Side-chain swaps in an antibody Fv against a bacterial DUF1971 protein

The target was a bacterial DUF1971 domain-containing protein: MLKALPDNLVAYKRTPEFTKTSIPQGLLHSHSTKAEVWGKIVVLAGELTYRILEPTIEEILLTPTQFGIVEPTIHHEVVPYRGVCFYVEFYRDPLPHR

The starting antibody Fv, numbered sequentially along each chain, was: VH: QVQLVQSGAEVKKPGSSVKVSCKASGGNLYKLAVSWVRQAPGQGLEWMGGIIQFLESINYAQKFQGRVTITADESSAYMELSSLRSEDTAVYYCATNDASLNSHVFAYWGQGTLVTVSS VL: DIQMTQSPSTLSASVGDRVTITCRASQNIKDLLAWYQQKPGKAPNLLIYKASSLQTGVPSRFSGSGSGTEFTLTISSLQPDDLATYYCQQSKSLGTFGQGTKVEVK

In silico complex, binder last:
């Protein structure tokens, strides 16, 4: 997993905060973001496993001090633990590549 | 509770494109997974791709990658298939999950749109 | 890719018979399997999700079982209204369908 978002990206959209009981089913099973769309998974409380499924399986434990970076088009899923509270913030290049 | 109504049948020539629409009533599509599934005459069901708008998620089956484009707004979803061939003759369905179900489970289906590709 | 294989491809049965359709996944999909019924000229209809949970409005004579790679749809007593083609579909990753099982009257 990358340690930081590329510097040219700006946030343009944010989900509501999710808990284990309110997390959308689309996050629990393999999915990917659109081309050119990056995600930042921000944990406010508790823990969340972020599972990157390609090219090989990589799992990162996300906590209030460890956010996740979602690269465009990469298949991934999450596994929420009891007591987690998190949201996803979406980023893109405001000046798309020419 | 969501009802899906699709656009009417189309006849297309090889090499052209088709855009099928899927309009929702009784709810909106923003938080639902919307998938497109086709069925050639006498054949089985074939998943083509799907979109989940609020998650910025779009996925295509490898077979259709490069030829299919799926878009949506809160009331409608669209599937465009380009470079049509005779083997693309099929009924095209849109389908959604229930918000309480896995995004890959198709609880609600449109009536289908027959697309015929003939020279 | 997760491949789904149904058997049999065609099944002939009498009203009142117990009907069993099998679905096999190429890899472990836990309980993430759905079953659909499709009558001629109509869209598919969801019967079962999560391997064994009945969708609202589905008659109790339909049941599903299995986990991992092997799954079964059972109709305990076949009714005339059950004559259709049945599809399994894995719901773990994207949406792969089995090839279908056509149930016919003997």

None of these antibodies was made or assayed, so every structure and outcome is a prediction.

The first mutant carried heavy-chain F54Y, in CDR-H2, where the phenylalanine had rested against target P24. The swap was predicted to improve binding, and the mutant became the current lead. The tyrosine lay against target P16 instead. Heavy-chain L55 and N59 picked up target F18 and H31, respectively, and the light-chain K92 backbone bonded to target H29, although heavy-chain S57 and N59 lost their hydrogen bonds. The added hydroxyl may have shifted the ring and let the loop pack better.

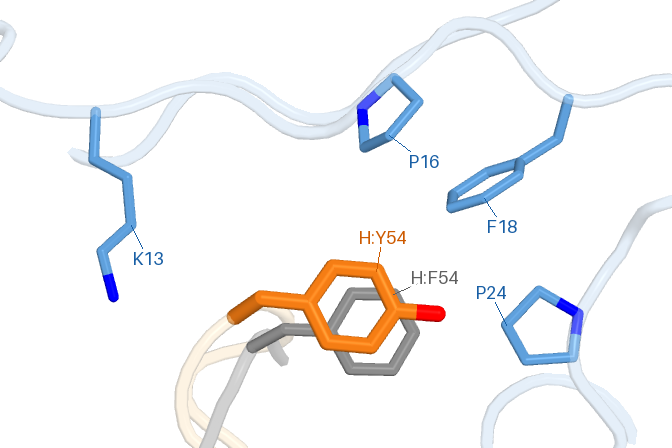
Heavy-chain F54Y beside target K13, P16, F18 and P24, with the old side chain in gray, the new one in orange and target residues in blue. Here and below, any dashes link polar atoms that lie close in one sampled model; a bond that most other predictions lack is treated as absent in the text.

Heavy-chain Y54H then replaced the tyrosine lying on target P16. This mutant ranked far lower than the current lead. It could not be placed reliably on the target, so its contacts were unknown. Histidine is smaller and more polar than either tyrosine or phenylalanine, and probably covered this nonpolar patch poorly.

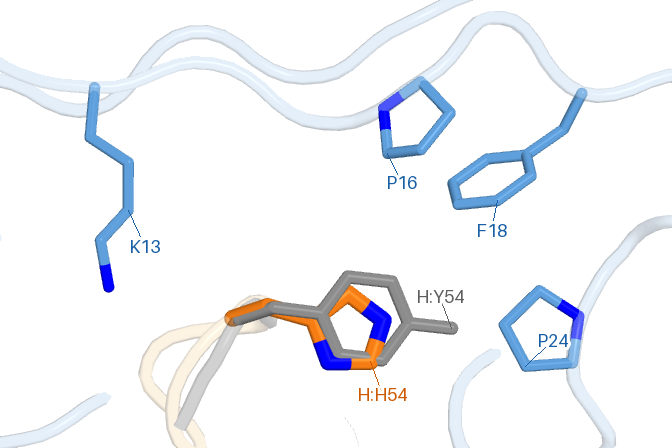
Heavy-chain Y54H laid onto the earlier design's pose, with target K13, P16, F18 and P24.

Heavy-chain Y54R was paired with heavy-chain E56F. Y54 had touched target P16, while E56 had formed salt bridges with target K13 and K34, a hydrogen bond to Y12 and a backbone bond with K34, and had packed against Y12, K13, V37 and F90. The pair was expected to hurt binding badly and was dropped. No dependable complex emerged. Removing an acid from between two lysines while adding a positive charge nearby was a likely cause, though the swaps were not separated.

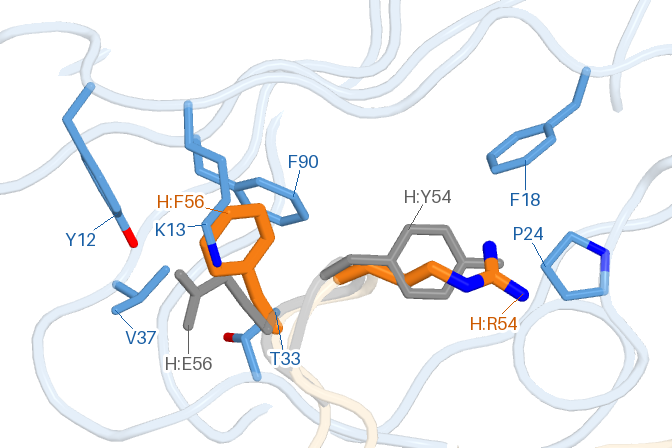
Heavy-chain Y54R and E56F overlaid on the earlier pose, among target Y12, K13, F18, P24, V37 and F90.

The next mutant combined heavy-chain S57K with light-chain S91F. The heavy-chain serine had only grazed target H31 and S32, and the light-chain serine had just reached target Q25. Predicted binding was much weaker, and both serines stayed. With the placement uncertain, one could only suppose that at least one site lacked room for a large side chain.

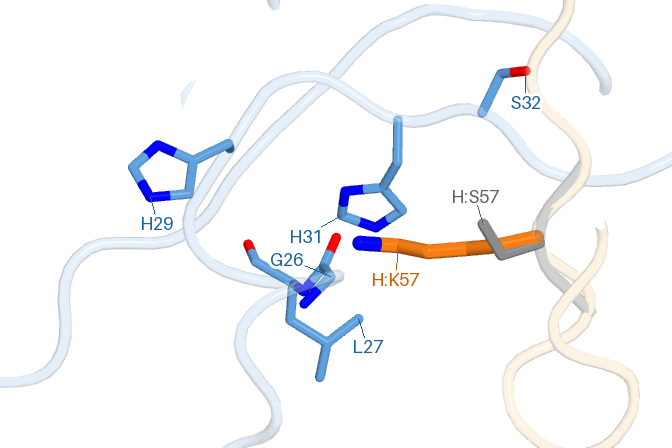
Heavy-chain S57K superimposed on the earlier pose, near target G26, L27, H29, H31 and S32.

Two light-chain swaps followed, K30D in CDR-L1 and K92Y in CDR-L3. K30 had made no lasting contact, whereas K92 had lain against target H29 and bonded to it through its backbone. The mutant ranked higher, and both swaps were carried forward. D30 also had no steady partner, and Y92 packed against target H29 without the backbone bond. An aromatic ring may have suited the histidine better, or the loss of positive charge may have helped; neither swap could be credited alone.

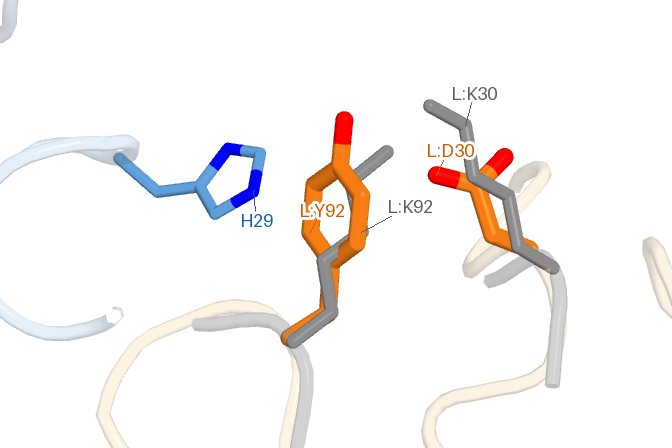
Light-chain K30D and K92Y, shown with target H29.

Heavy-chain I58E changed a residue that had hydrogen-bonded to target S32 through its backbone and leaned on target K34. The mutant was predicted to bind more tightly and took over as the current lead. Glutamate kept the same contacts, and heavy-chain N102 gained a hydrogen bond to target Q25. An acid beside target K34 plausibly gave a better charge match, although no new salt bridge appeared.

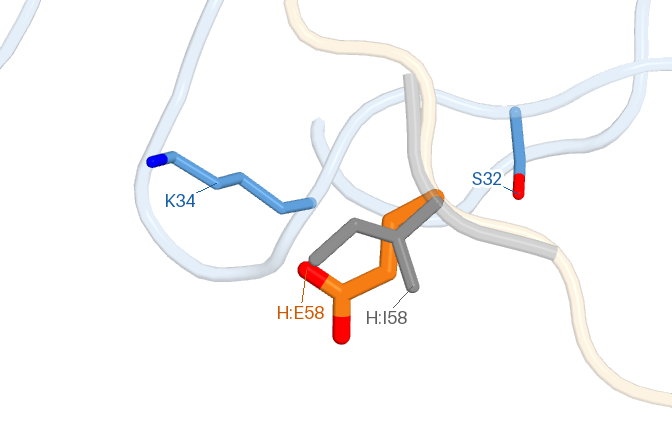
Heavy-chain I58E next to target S32 and K34.

In heavy-chain I52S, serine replaced an isoleucine that had only brushed target G26. The swap was predicted to impair binding severely and was set aside. The model gave no trustworthy pose, and so faint a contact did not explain the loss. The isoleucine's bulk may have supported the shape of CDR-H2.

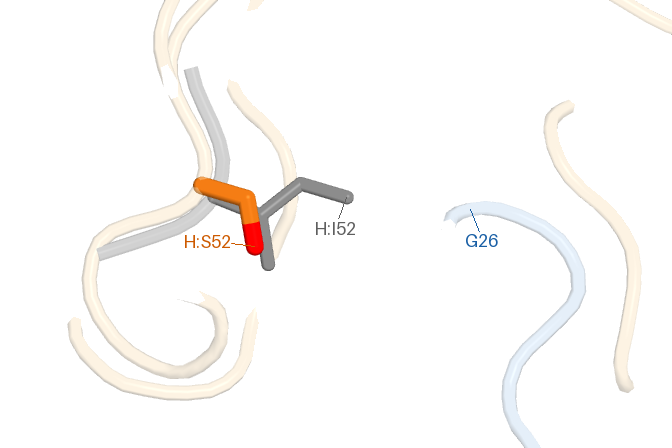
Heavy-chain I52S laid onto the earlier pose, with target G26.

Heavy-chain E56D shortened the acid that had bridged target K13 and K34, bonded to Y12 and touched V37 and F90. It ranked far below the current lead, and its position on the target was unresolved. Because the charge was unchanged, reach probably mattered: aspartate, one methylene shorter, may have been unable to meet both lysines and the tyrosine.

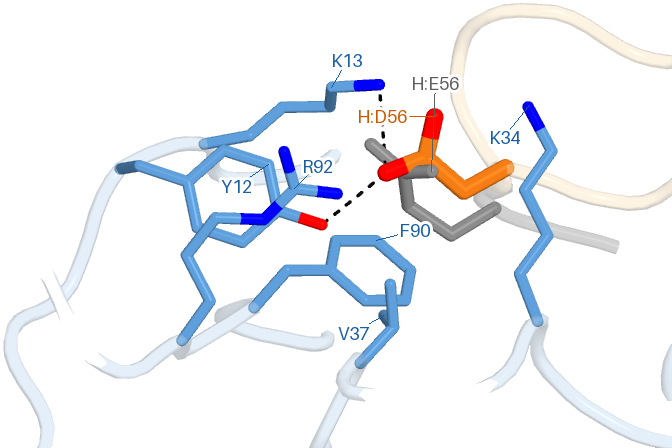
Heavy-chain E56D among target Y12, K13, K34, V37, F90 and R92.

Heavy-chain Q53I and Y54F came together. Q53 had bonded to target K13 through its backbone, and Y54 by then covered target P16 and F18. The mutant was predicted to bind far more weakly and was not kept. Its contacts could not be assigned. Phenylalanine had already ranked below tyrosine here, and a branched residue at 53 may also have strained the loop, but the share of each was unknown.

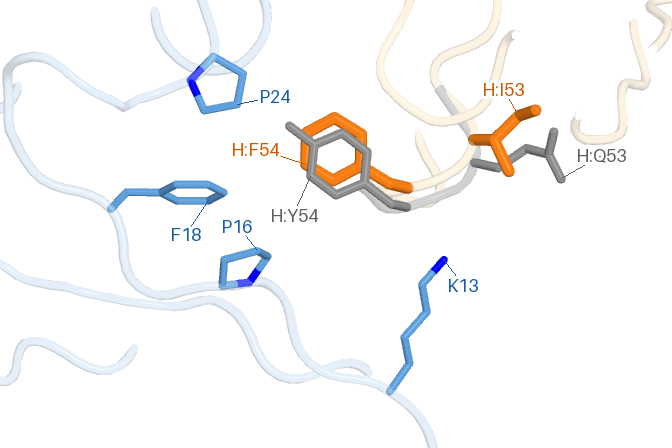
Heavy-chain Q53I and Y54F near target K13, P16, F18 and P24.

Another mutant joined heavy-chain I52V to heavy-chain L55F. I52 had made glancing contact with target G26, and L55 had nestled among target F18, P24 and L27. A large loss of binding was predicted, so the current lead stood. No convincing arrangement was found. Both swaps preserved nonpolar character, which suggested a problem of shape, with phenylalanine too bulky, valine too small, or both.

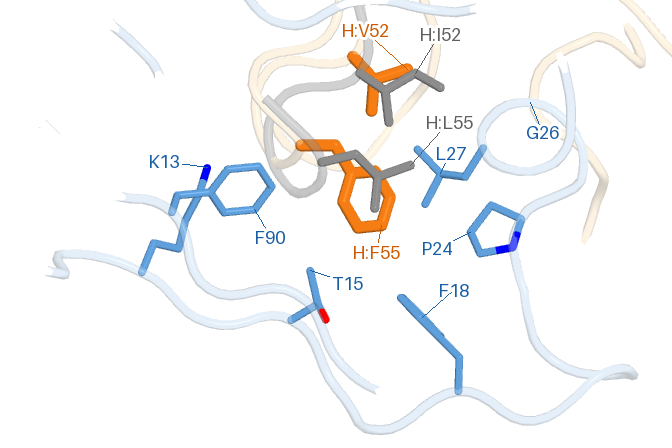
Heavy-chain I52V and L55F with target F18, P24, G26, L27 and F90.

In CDR-H3, heavy-chain S103T was combined with H104L. The serine had hydrogen-bonded to the backbone of target G26, and the histidine had lightly touched target Q25 and G26. These swaps were expected to help, and both entered the current lead. L104 packed against target Q25, while T103 gave up the hydrogen bond and only skimmed Q25. Heavy-chain N102 lost its hold on target Q25, and heavy-chain N59 left target H31. Leucine's packing may have outweighed these losses, but the contacts did not clearly explain the gain or assign it to either swap.

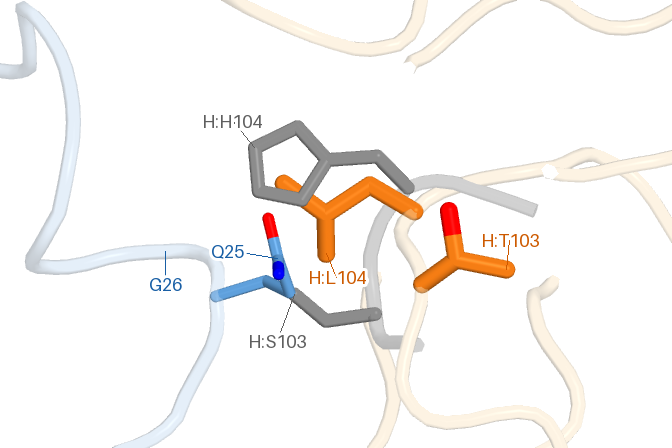
Heavy-chain S103T and H104L beside target Q25 and G26.

Heavy-chain E56T replaced the glutamate held between target K13 and K34 and against Y12, V37 and F90. The mutant ranked much lower and was discarded. It had no well-defined binding mode. Threonine lacks both charge and length, and together with the aspartate result this suggested that the site needed a long acidic side chain.

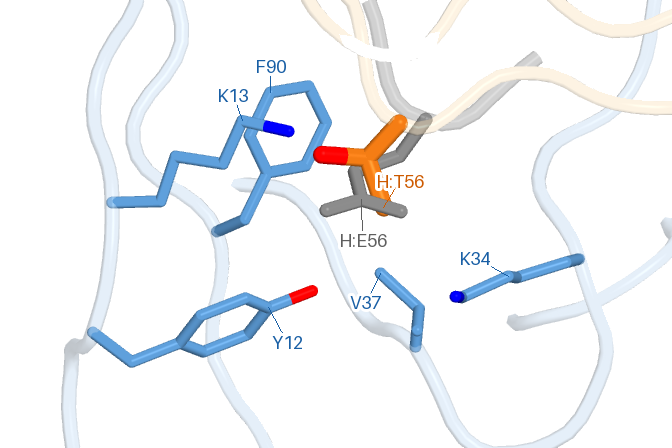
Heavy-chain E56T overlaid on the earlier pose, with target Y12, K13, K34, V37 and F90.

Heavy-chain L55S was tried with light-chain L32P. The heavy-chain leucine had sat against target F18, P24 and L27, and the light-chain leucine against target Q25. Together the swaps were predicted to impair binding greatly, and both leucines were retained. No reliable structure of the complex resulted. Serine may have left the hydrophobic patch uncovered, and proline may have distorted CDR-L1.

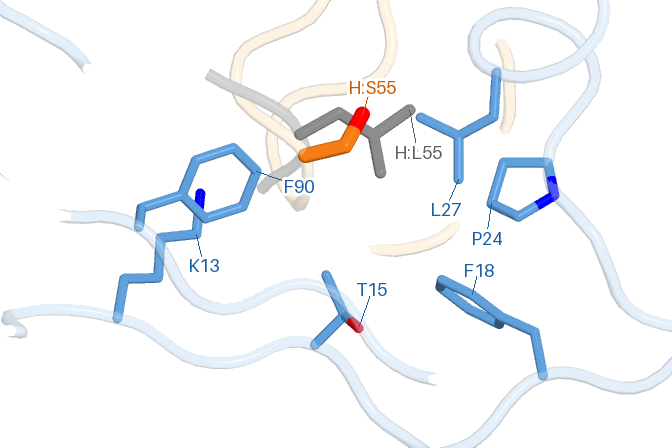
Heavy-chain L55S among target K13, T15, F18, P24, L27 and F90.

Light-chain Y92M removed a tyrosine that, in the current lead, both packed against target H29 and hydrogen-bonded to it. The mutant was predicted to bind more weakly, so tyrosine stayed. Methionine still touched the histidine but made no hydrogen bond. The ring and its hydroxyl seemed to offer more than a flexible nonpolar chain could.

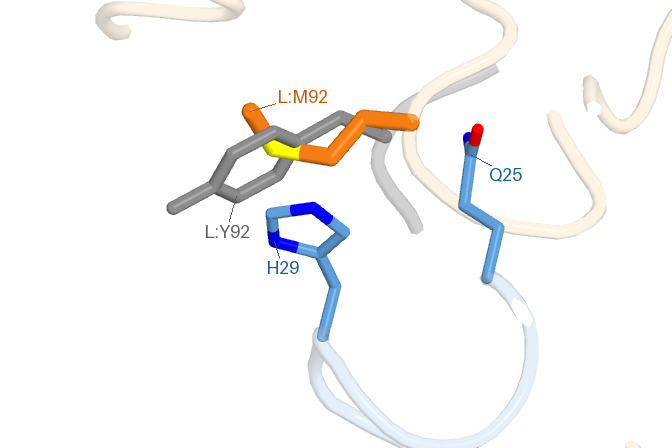
Light-chain Y92M near target Q25 and H29.

Heavy-chain N59T and L104N altered two loops at once. N59 had hydrogen-bonded to target S32, including its backbone, and L104 had rested on target Q25. This mutant fell far below the current lead in the ranking, and its interface could not be read with confidence. Threonine may have been too short to reach the serine, or asparagine a poor substitute for leucine's packing.

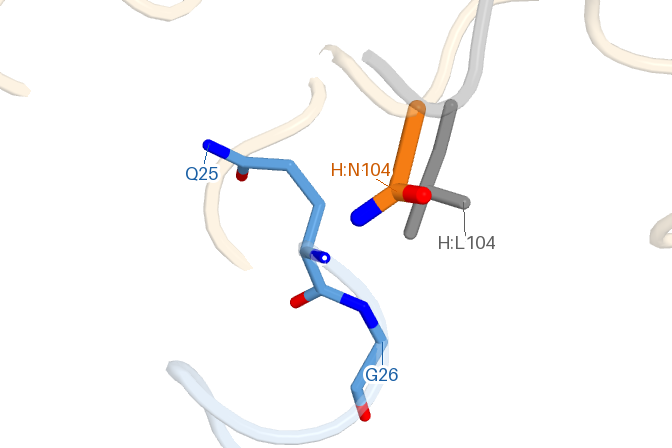
Heavy-chain L104N superimposed on the earlier pose, beside target Q25 and G26.

Heavy-chain S57N was then combined with heavy-chain N59S. S57 had been in marginal contact with target H31 and S32, while N59 had supplied hydrogen bonds to S32. The combination was expected to hurt substantially and was not adopted. The pose was again uncertain. As in earlier pairs, a larger residue at 57 may have crowded the target and a shorter one at 59 may have lost its bonds, but neither position was changed alone.

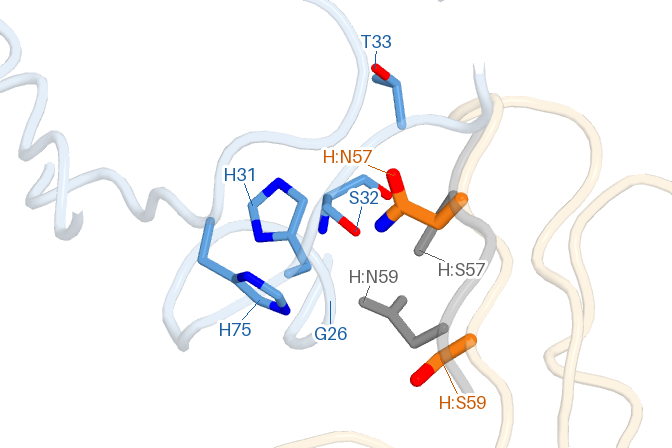
Heavy-chain S57N and N59S with target G26, H31, S32, T33 and H75.

Heavy-chain E58I restored the starting residue where glutamate had lain against target K34 and bonded through its backbone to target S32. The reversal ranked lower, and glutamate remained. Isoleucine made the same contacts. Elsewhere, heavy-chain I51 reached target K34 and heavy-chain N59 regained target H31, while heavy-chain Y54 lost target F18. Glutamate had thus been favored in two backgrounds, consistent with a benefit from negative charge near the lysine.

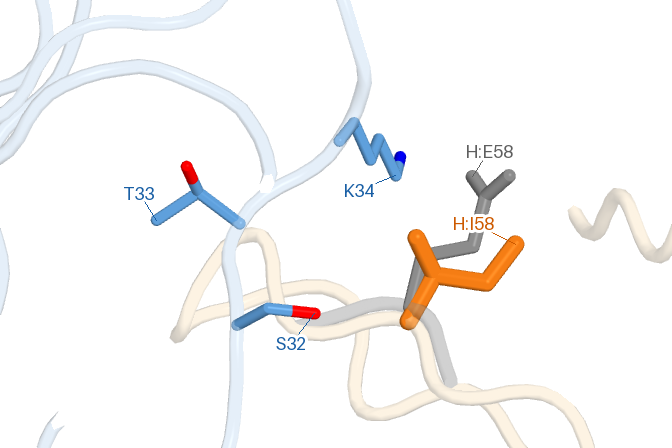
Heavy-chain E58I next to target S32, T33 and K34.

The best design overall ranked far higher than the start. It carried heavy-chain F54Y, I58E, S103T and H104L, with light-chain K30D and K92Y: VH: QVQLVQSGAEVKKPGSSVKVSCKASGGNLYKLAVSWVRQAPGQGLEWMGGIIQYLESENYAQKFQGRVTITADESSAYMELSSLRSEDTAVYYCATNDASLNTLVFAYWGQGTLVTVSS VL: DIQMTQSPSTLSASVGDRVTITCRASQNIDDLLAWYQQKPGKAPNLLIYKASSLQTGVPSRFSGSGSGTEFTLTISSLQPDDLATYYCQQSYSLGTFGQGTKVEVK

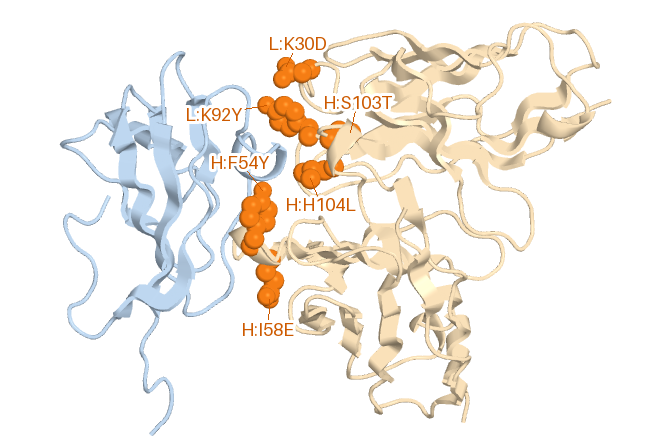
The whole final complex, with the target in pale blue, the antibody in pale orange and side chains that differ from the start as orange spheres.

The predictions favored an interface carried mainly by CDR-H2. At its center was heavy-chain E56, an acid long enough to join target K13, K34 and Y12. Heavy-chain Y54 and L55 supplied an aromatic ring and an aliphatic side chain for the nonpolar patch of target P16, F18, P24 and L27. Glutamate was preferred at heavy-chain 58, beside target K34, and its backbone joined heavy-chain N59 in hydrogen-bonding to target S32. Heavy-chain Y30 and the Q53 backbone also held target K13. Beyond this core, the favored design set light-chain Y92, a ring able to hydrogen-bond, against target H29, and placed leucines at heavy-chain 104 and light-chain 32 against target Q25.

The predictions argued most directly against shorter side chains at heavy-chain 56, even an acidic one, and against histidine at heavy-chain 54 or serine at heavy-chain 52, despite the latter position's slight contact. Isoleucine at heavy-chain 58 and methionine at light-chain 92 carried smaller penalties. Resizing heavy-chain L55, enlarging heavy-chain S57 and shortening heavy-chain N59 also looked best avoided, though that evidence came only from paired swaps.